The starting design is a 72-residue helical minibinder set against the damage-inducible protein DinB from Bacteroidota. Nothing here is measured: every structure and every outcome is a computed prediction.

Target sequence: MTNGETIAAELQRYQAATRTLLERIPEDKLAWKPHEKSMGLGRLGMHVAEIPHWIVKSFELPEFDFVAAGYAPYTPTAHAEILARLDEIWPKAQEYLARATDEQLAATWTMRRGEHVIWSMPRGVLARHHINHLVHHRGQLSVYLRLLDVPIPELFGPTADTRR

Starting binder: GEEELIEKAEQAKEKLGDKLPALFKAFVYGMTEEEAEEILGEEDADIFMAYVEYAFENAEEAIDYMMDVLEI

Co-folded model of the target and the binder:
């Protein structure tokens, strides 16, 4: 397997459990927060669903400038939007990664705000960071669901909710 | 130098506190320095812009934090 295929396979391995986790987000709790300083449940779910979109952008755009592009995080108004976003983005990210050459993965990709550089690192490093960031936020989301008395699926092993 | 930027960044955290992550996000997403002055007043906007300068000069060392704060 190429390096791109290895990263794509990792993202693909996380997809089913991630989707199950997102499916369990209660529709009537999208605005709920565990703390005033915390991200809202709907926003966190959407963030998890769309994390790989930066991988997609790194292959589709020569660079990304927040001033020129006008980006802002989206907070969903309906639970179905979260699942739709995952279903749209994850296959695209996997396809770009699986087709990526080692040269493309080693090439620097830049994310900036005007003249201020935020990220200027190889595409492969960006992909690894976003997969790690996904795992981090899945952990947060599982705690949110636990606080709401929603059963948690297996992410990296059994939970109290999946015992037999 | 770097020491002055660190001191100004700590001043920003102390003065602006809980507002700082949201202000930094707004700046990255396109808020202008002029808009920051309208929101904060001239003195606090200067403190904020010093924090911004520090954050970007140290972005590579704090990349995971930067991306987490920016929700990216």
């Amino acid at each position: 397997m190429t390096n791109g295929e290895t990263i794509a396979a990792e993202l693909q391995r996380y997809q089913a459990a991630t989707r199950t986790l997102l499916e369990r987000i209660p529709e009537d709790k999208l605005a709920w927060k565990p703390h005033e300083k915390s991200m809202g449940l709907g926003r966190l779910g959407m963030h998890v669903a769309e994390i790989p979109h930066w991988i997609v952008k790194s292959f589709e755009l020569p660079e990304f400038d927040f001033v020129a592009a006008g980006y802002a995080p989206y907070t969903p108004t309906a639970h179905a939007e979260i699942l739709a976003r995952l279903d749209e983005i994850w296959p695209k990210a996997q396809e770009y990664l699986a087709r990526a050459t080692d040269e493309q993965l080693a090439a620097t990709w830049t994310m900036r705000r005007g003249e201020h550089v935020i990220w200027s690192m190889p595409r492969g490093v960006l992909a690894r960071h976003h997969i790690n960031h996904l795992v981090h936020h899945r952990g947060q989301l599982s705690v949110y669901l636990r606080l709401l008395d929603v059963p948690i699926p297996e992410l990296f092993g059994p939970t109290a909710d999946t015992r037999r | 130098g770097e020491e002055e930027l660190i001191e100004k960044a700590e001043q920003a955290k102390e003065k602006l506190g809980d507002k700082l992550p949201a202000l930094f996000k707004a700046f990255v997403y396109g808020m202008t320095e002029e808009e920051a002055e309208e929101i904060l007043g001239e003195e606090d906007a200067d403190i904020f812009m010093a924090y911004v300068e520090y954050a970007f000069e140290n972005a590579e060392e704090a990349i995971d934090y930067m991306m987490d704060v920016l929700e990216i």

In the binder's second helix, F27 lies against target R113 and H116, V28 against target F66 and R113, and Y29 against target F66, Y71 and P73. The backbones of binder F27 and M31 hydrogen-bond to R113. Binder F56, in the fourth helix, and I63, M67 and L70, in the fifth, cover the target strand running from H116 to W119.

At the binder's tail, E71 forms a salt bridge with target R43, and the terminal I72 nestles against target W54, F66 and M111. Binder D18 pairs with target K37. Each round mutates the best design so far, the incumbent.

## Round 1

Following V28L+Y29K, the binder is predicted to bind far more weakly. No reliable pose emerges, so there are no new contacts to inspect. Lysine replaces a ring that lay against target F66, Y71 and P73 with a flexible, charged chain, while leucine adds bulk beside target R113. Either could unsettle the interface.

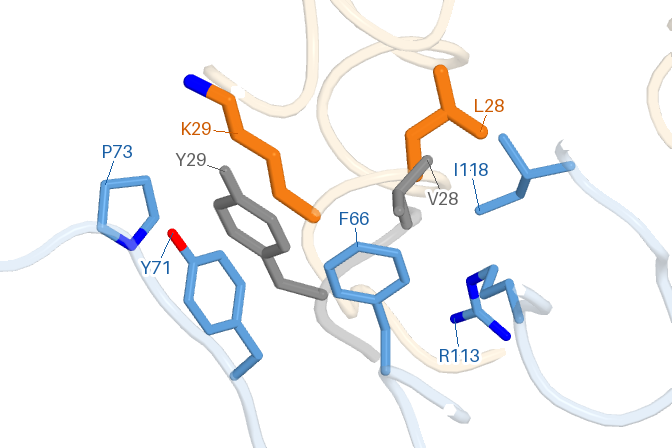
V28L+Y29K near target F66, Y71, P73, R113 and I118, with old side chains gray, new ones orange and target residues blue. The close-ups each come from a single predicted structure, whose polar contacts are dashed; only those that persist from model to model count as bonds in the text.

## Round 2

A55L+M66L: a much better binder, by prediction. Binder M66 only grazed target I118, whereas L66 rests on target W119, whose broad ring suits a nonpolar partner. Position 55 has no lasting target contact as either residue.

Elsewhere, binder V28 reaches target I118, A59 meets W119, and L70 shifts from I118 to target F66, while the D18 salt bridge disappears. Better seating around W119 plausibly explains the gain, though neither mutation can claim it alone. Both are carried forward.

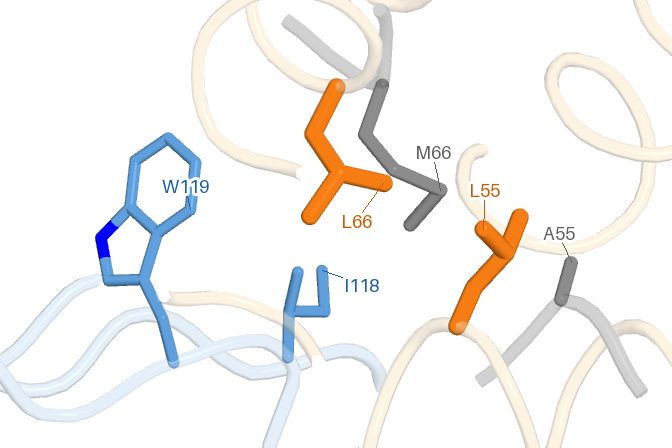
A55L+M66L with target I118 and W119.

## Round 3

In the A59V+E60Y variant, predicted recognition of the target is far poorer than in the incumbent. Binder V59 keeps alanine's contact with target W119 and adds M121, which Y60 touches just as glutamate did. However, binder D64 loses its hydrogen bond to target H129, and L70 leaves target F66. The larger side chains may displace the fifth helix.

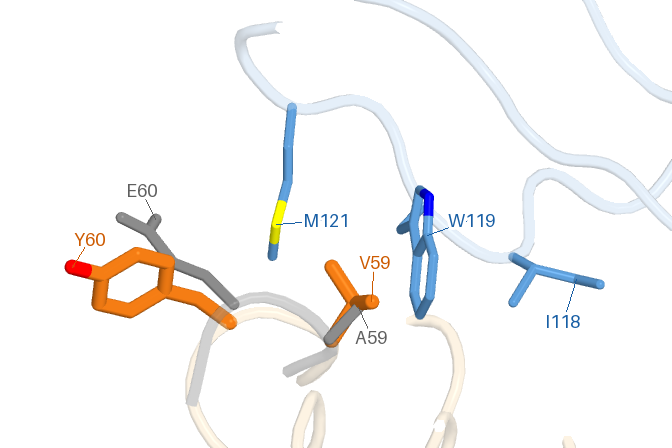
A59V+E60Y beside target I118, W119 and M121.

## Round 4

The D64E+E71L variant's predicted affinity probably sinks far below the incumbent's. Binder D64 hydrogen-bonded to target H129, but the longer glutamate only brushes it. L71 still touches target M39 and P73 and now lies against R43 and H47, yet it cannot form E71's salt bridge, and a backbone hydrogen bond to target Y71 also goes.

Binder A59 and L66 come off target W119 as well. The new nonpolar contacts apparently do not repay these losses.

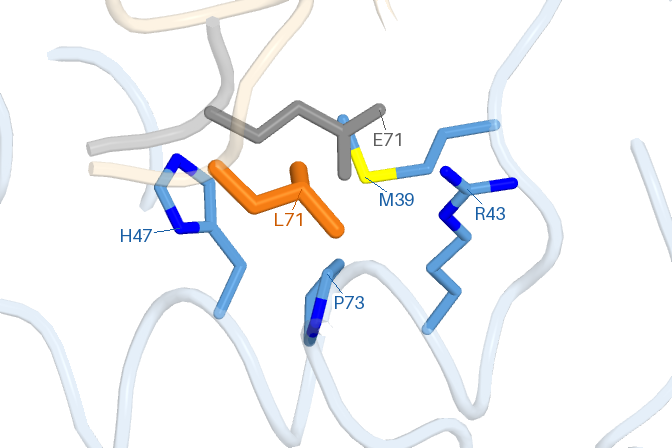
E71L among target M39, R43, H47 and P73.

## Round 5

Following A22E+I47L, the binder is expected to bind about as strongly as before. Neither binder position, in the second and fourth helices respectively, touches the target consistently before or after. An added charge and a reshaped nonpolar side chain seem tolerable here, but the incumbent stays.

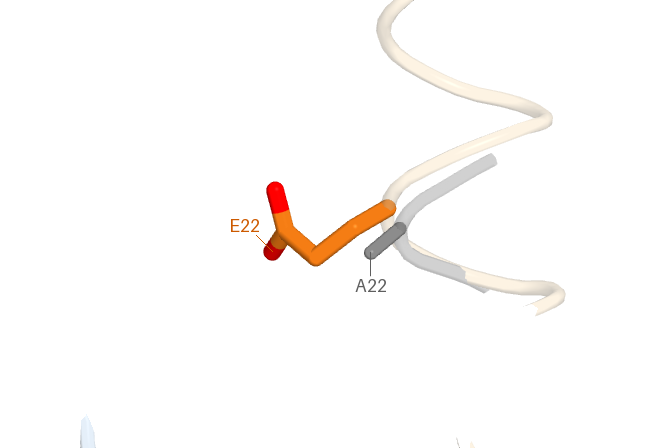
A22E, with no target residue near enough to draw.

## Round 6

F24V+A62N: a better binder in the prediction. Binder position 24, in the second helix, and position 62, in the fifth, make no sustained target contact with either old or new residues. The visible difference is that binder I72 now packs against target H130. A small adjustment within the binder is conceivable, but the contacts do not really explain the gain. Both mutations join the incumbent.

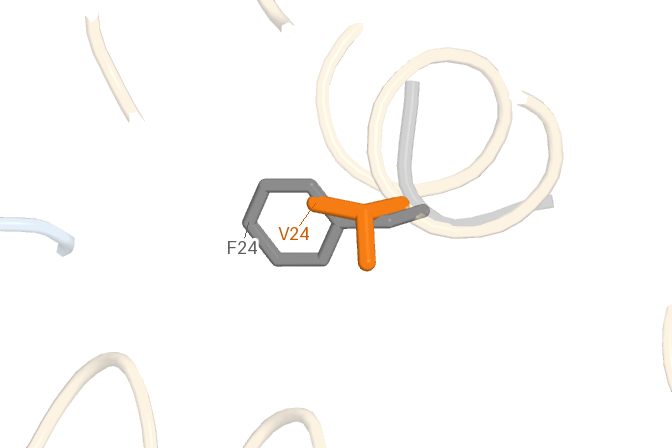
F24V, with no target residue close enough to show.

## Round 7

In the F56M+M67I variant, modelled recognition falls far short of the incumbent's. Binder F56 spanned target H116 and I118, while methionine keeps only I118. I67 touches the same target residues as M67, namely W119, H129, H130 and H133, although a branched side chain may fit them less well than a pliable one.

The binder's tail gains backbone hydrogen bonds to target R43 and W54, but I72 stops packing on H130. The missing ring at 56 is one plausible cause of the decline.

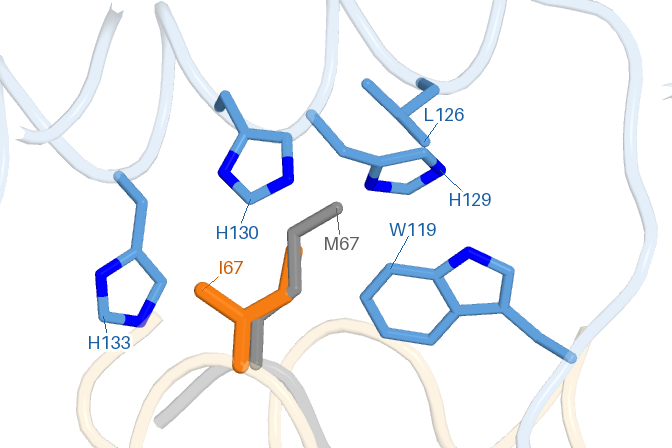
M67I among target W119, L126, H129, H130 and H133.

## Round 8

The F27Y+E71G variant's computed affinity probably drops far below the incumbent's. Binder Y27 retains phenylalanine's contacts with target R113, but hydrogen-bonds to H116 instead of packing on it. G71 gives up the salt bridge to target R43 and the packing on M39 and P73, leaving a glancing contact with H47. Glycine probably also loosens the tail. Both mutations tried at 71 remove the charge, and both variants fare badly.

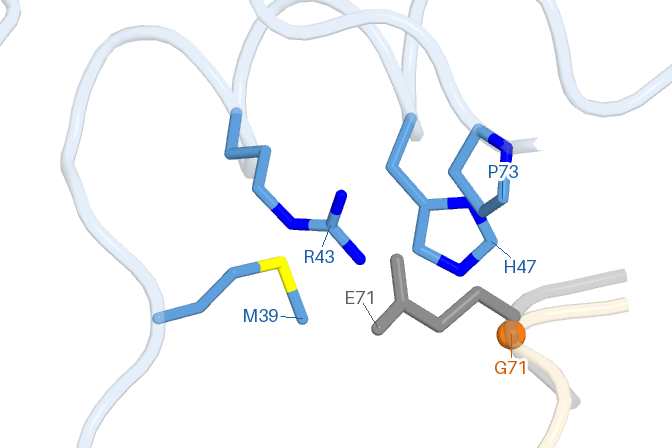
E71G with target M39, R43, H47 and P73.

## Round 9

Following A59G+L66I, the binder is predicted to bind more weakly. The methyl group of binder A59 sat on target W119, whereas glycine scarcely reaches W119 or I118. Binder I66 keeps leucine's contact with W119 and adds I118. Glycine and isoleucine both favor helices less than the residues they replace, so a less stable fifth helix may contribute alongside the missing methyl.

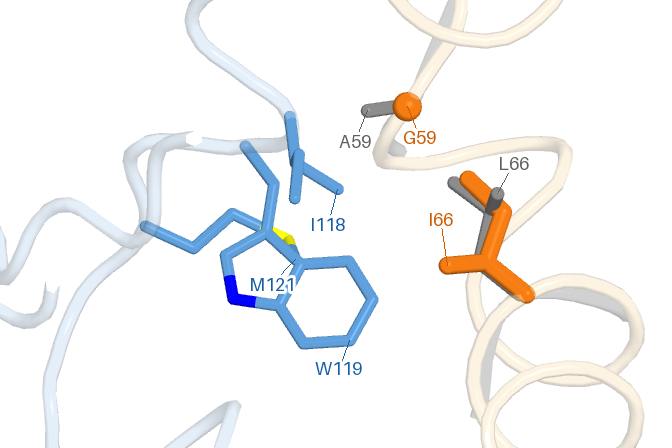
A59G+L66I next to target I118, W119 and M121.

## Round 10

Y29F+I63V: a much worse binder, as modelled. Binder F29 still meets target F66, Y71 and P73, and V63 still meets target W119, M121 and H129. Binder I72 stops packing on target H130 and picks up target Y71.

These modest changes leave the size of the drop unexplained. Removing a hydroxyl and a methyl group may cost a snug fit even when the neighbors stay the same.

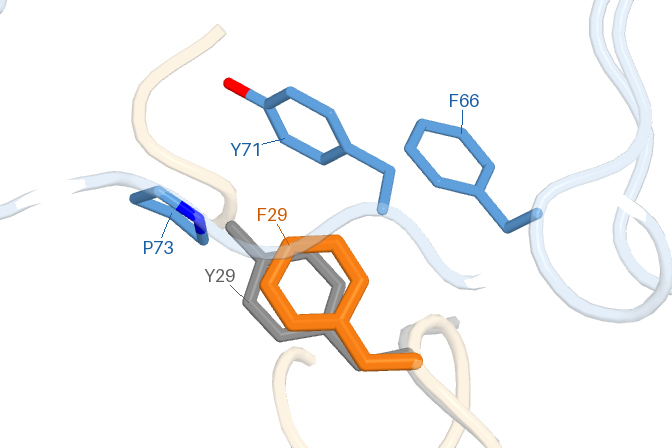
Y29F against target F66, Y71 and P73.

## Round 11

In the F56V+I72Q variant, predicted recognition is far poorer than in the incumbent. The binder finds no dependable placement. Its I72 was enclosed by target W54, F66, M111, W119 and H130, a largely nonpolar pocket where glutamine's amide would probably be poorly accommodated. Valine at binder position 56, meanwhile, offers much less surface than the ring that covered target H116 and I118.

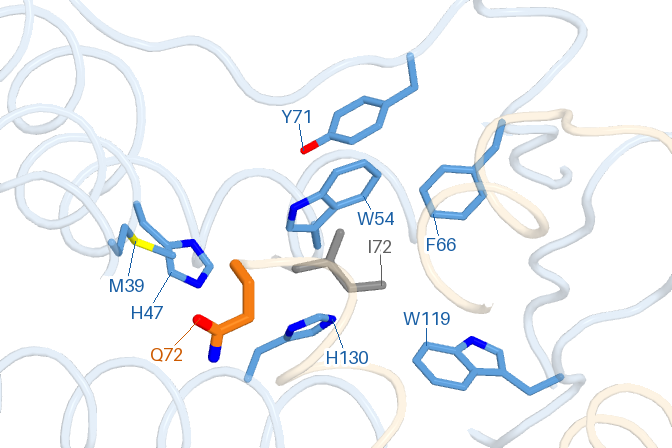
I72Q laid onto the earlier design's pose, with target M39, H47, W54, F66, Y71, W119 and H130.

## Round 12

The F27Q+A59W variant's expected affinity probably falls well below the incumbent's, a large loss. Binder Q27 keeps the backbone hydrogen bond to target R113 but loses the ring's packing on R113 and H116. W59 extends beyond target W119 to S120 and M121.

Despite that added reach, binder D64 loses its bond to target H129 and I72 leaves target F66. The D64 bond also broke with valine at 59, suggesting that bulk here shifts the helix.

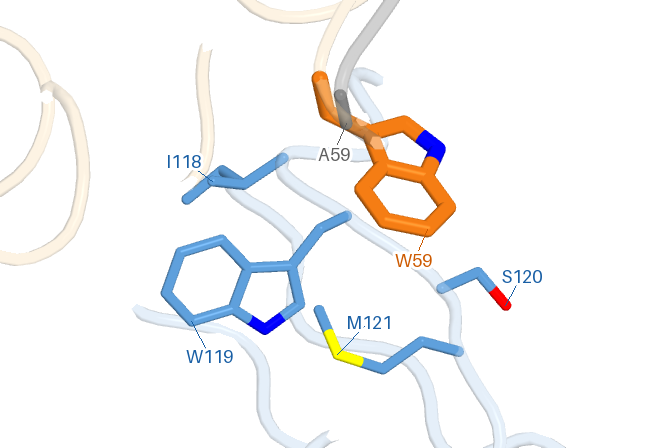
A59W beside target I118, W119, S120 and M121.

## Round 13

Following F56L+I72A, the binder is computed to bind far more weakly. Binder L56 preserves the contacts with target H116 and I118. A72, however, is out of the pocket that held isoleucine and merely skims target M39 and R43. Binder A59 also leaves target W119, and I63 leaves M121 and H129. Alanine seems too small to anchor the tail, although leucine may share the blame.

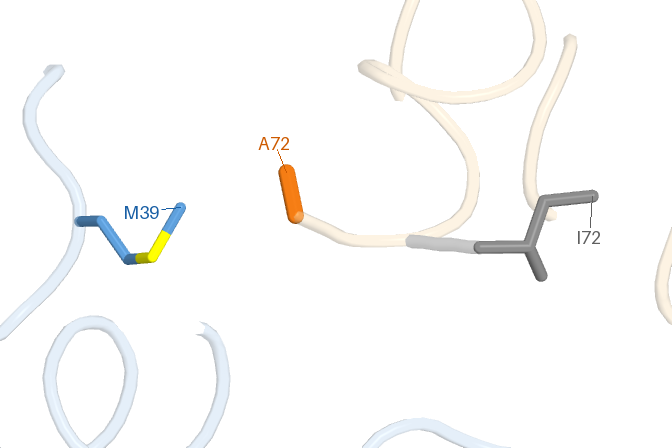
I72A with target M39, the old binder laid onto the new pose.

## Round 14

F27M+E33N: a much worse binder, according to the prediction. Like glutamine, methionine at binder position 27 keeps the backbone bond to target R113 without packing on R113 or H116. N33 loses glutamate's faint contact with H116. Binder V28 also leaves R113, L66 leaves target W119, and I72 leaves target F66. Nonpolar character alone seems insufficient at 27, where a flat ring can lie along arginine and histidine.

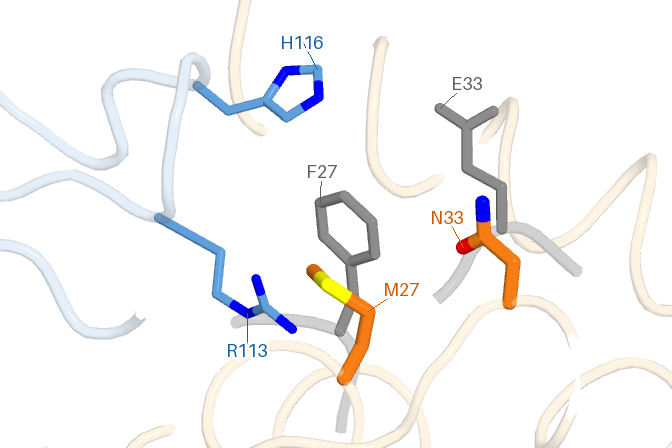
F27M+E33N near target R113 and H116.

## Round 15

In the L55A+E60D variant, predicted recognition is poorer than in the incumbent. Binder E60 lay against target M121, which the shorter aspartate hardly reaches, and I72 stops packing on target H130. Position 55 returns to alanine and remains without a steady target contact. Leucine there may support the binder's fold, but the accompanying mutation prevents a clean test.

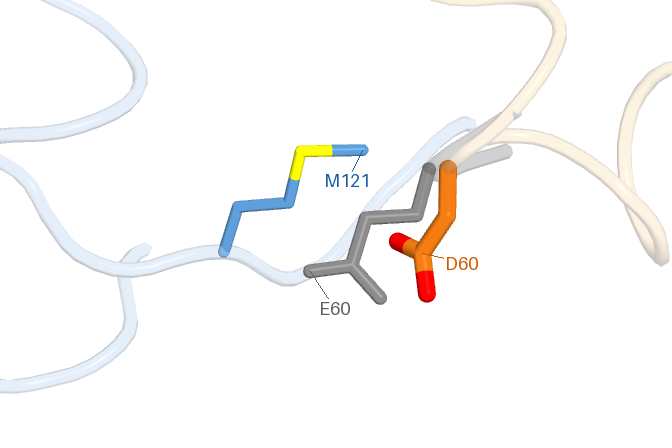
E60D beside target M121.

## Round 16

The L70M+I72S variant's predicted affinity probably lies far below the incumbent's. Binder L70 was only lightly touching target F66 and Y71, while M70 packs against target F66 and M111, part of the pocket I72 occupied. The small, polar S72 sits outside it, brushing target M39, R43 and P73.

New hydrogen bonds link binder G30 to target R113 and binder D68 to target H137. Neither these nor the methionine appear to make up for the displaced isoleucine.

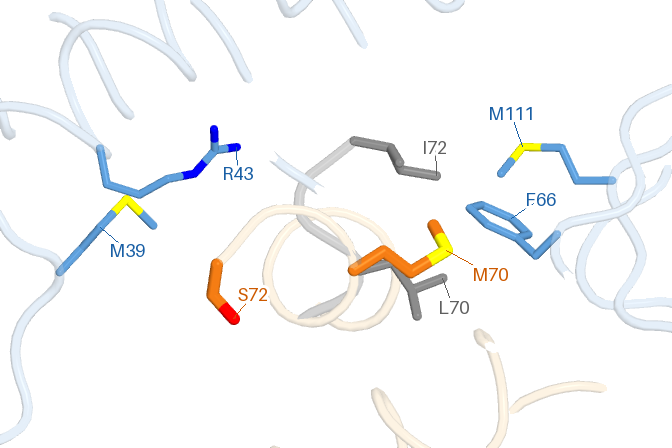
L70M+I72S with target M39, R43, F66 and M111, the old binder laid onto the new pose.

## Round 17

Following I63E+I72V, the binder is expected to bind far more weakly. Binder E63 still touches target W119 and M121 but loses H129, and it brings a charge onto a nonpolar surface. V72 keeps target W54 and F66 but no longer packs on M111, W119 or H130, and its backbone hydrogen bond moves from H130 to H133. Valine appears to underfill the pocket, though the glutamate could account for much of the loss.

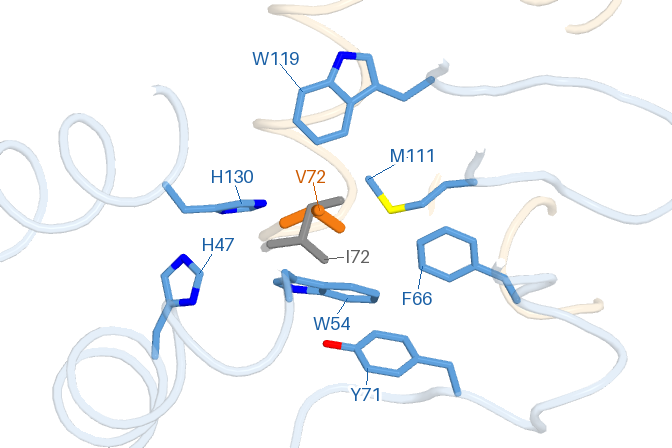
I72V among target H47, W54, F66, Y71, M111, W119 and H130.

## What the target wants

The best design is the incumbent from round 6, carrying F24V+A55L+A62N+M66L. It is predicted to bind far better than the start, with a confidently modelled interface.

Final binder: GEEELIEKAEQAKEKLGDKLPALVKAFVYGMTEEEAEEILGEEDADIFMAYVEYLFENAEENIDYLMDVLEI

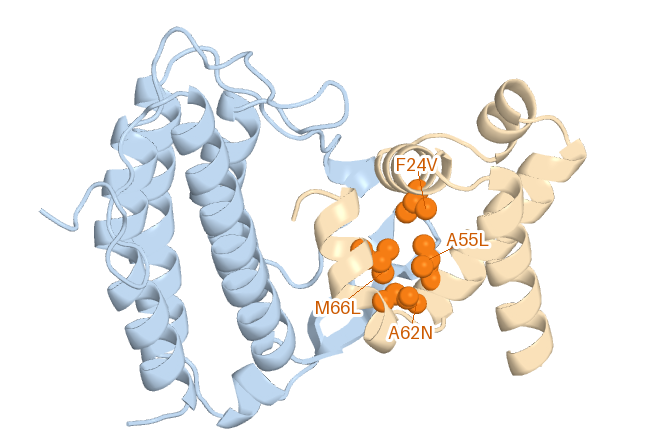
The final complex, with the target pale blue, the binder pale orange and the side chains that differ from the start as orange spheres.

Since mutations came in pairs, single-position preferences are inferences. The predictions favor nonpolar cover for target W119 and its neighbors: a small alanine at binder position 59, isoleucine at 63, leucine at 66 and methionine at 67. They also favor a terminal isoleucine at 72, filling the pocket lined by target W54, F66, M111, W119 and H130.

Around this core, the preferred binder has phenylalanine at 27 against target R113 and H116, phenylalanine at 56 against H116 and I118, and V28 and Y29 against target F66. Its acidic residues have particular partners: E71 pairs with target R43, D64 hydrogen-bonds to H129, and E60 is long enough to reach M121.

The predictions argue against shrinking binder residue 72 or making it polar, removing the binder's interface rings, putting bulk or glycine at 59, placing a charge at 63, and neutralizing 71. Extra contacts are not expected to help when they come at the expense of these anchors.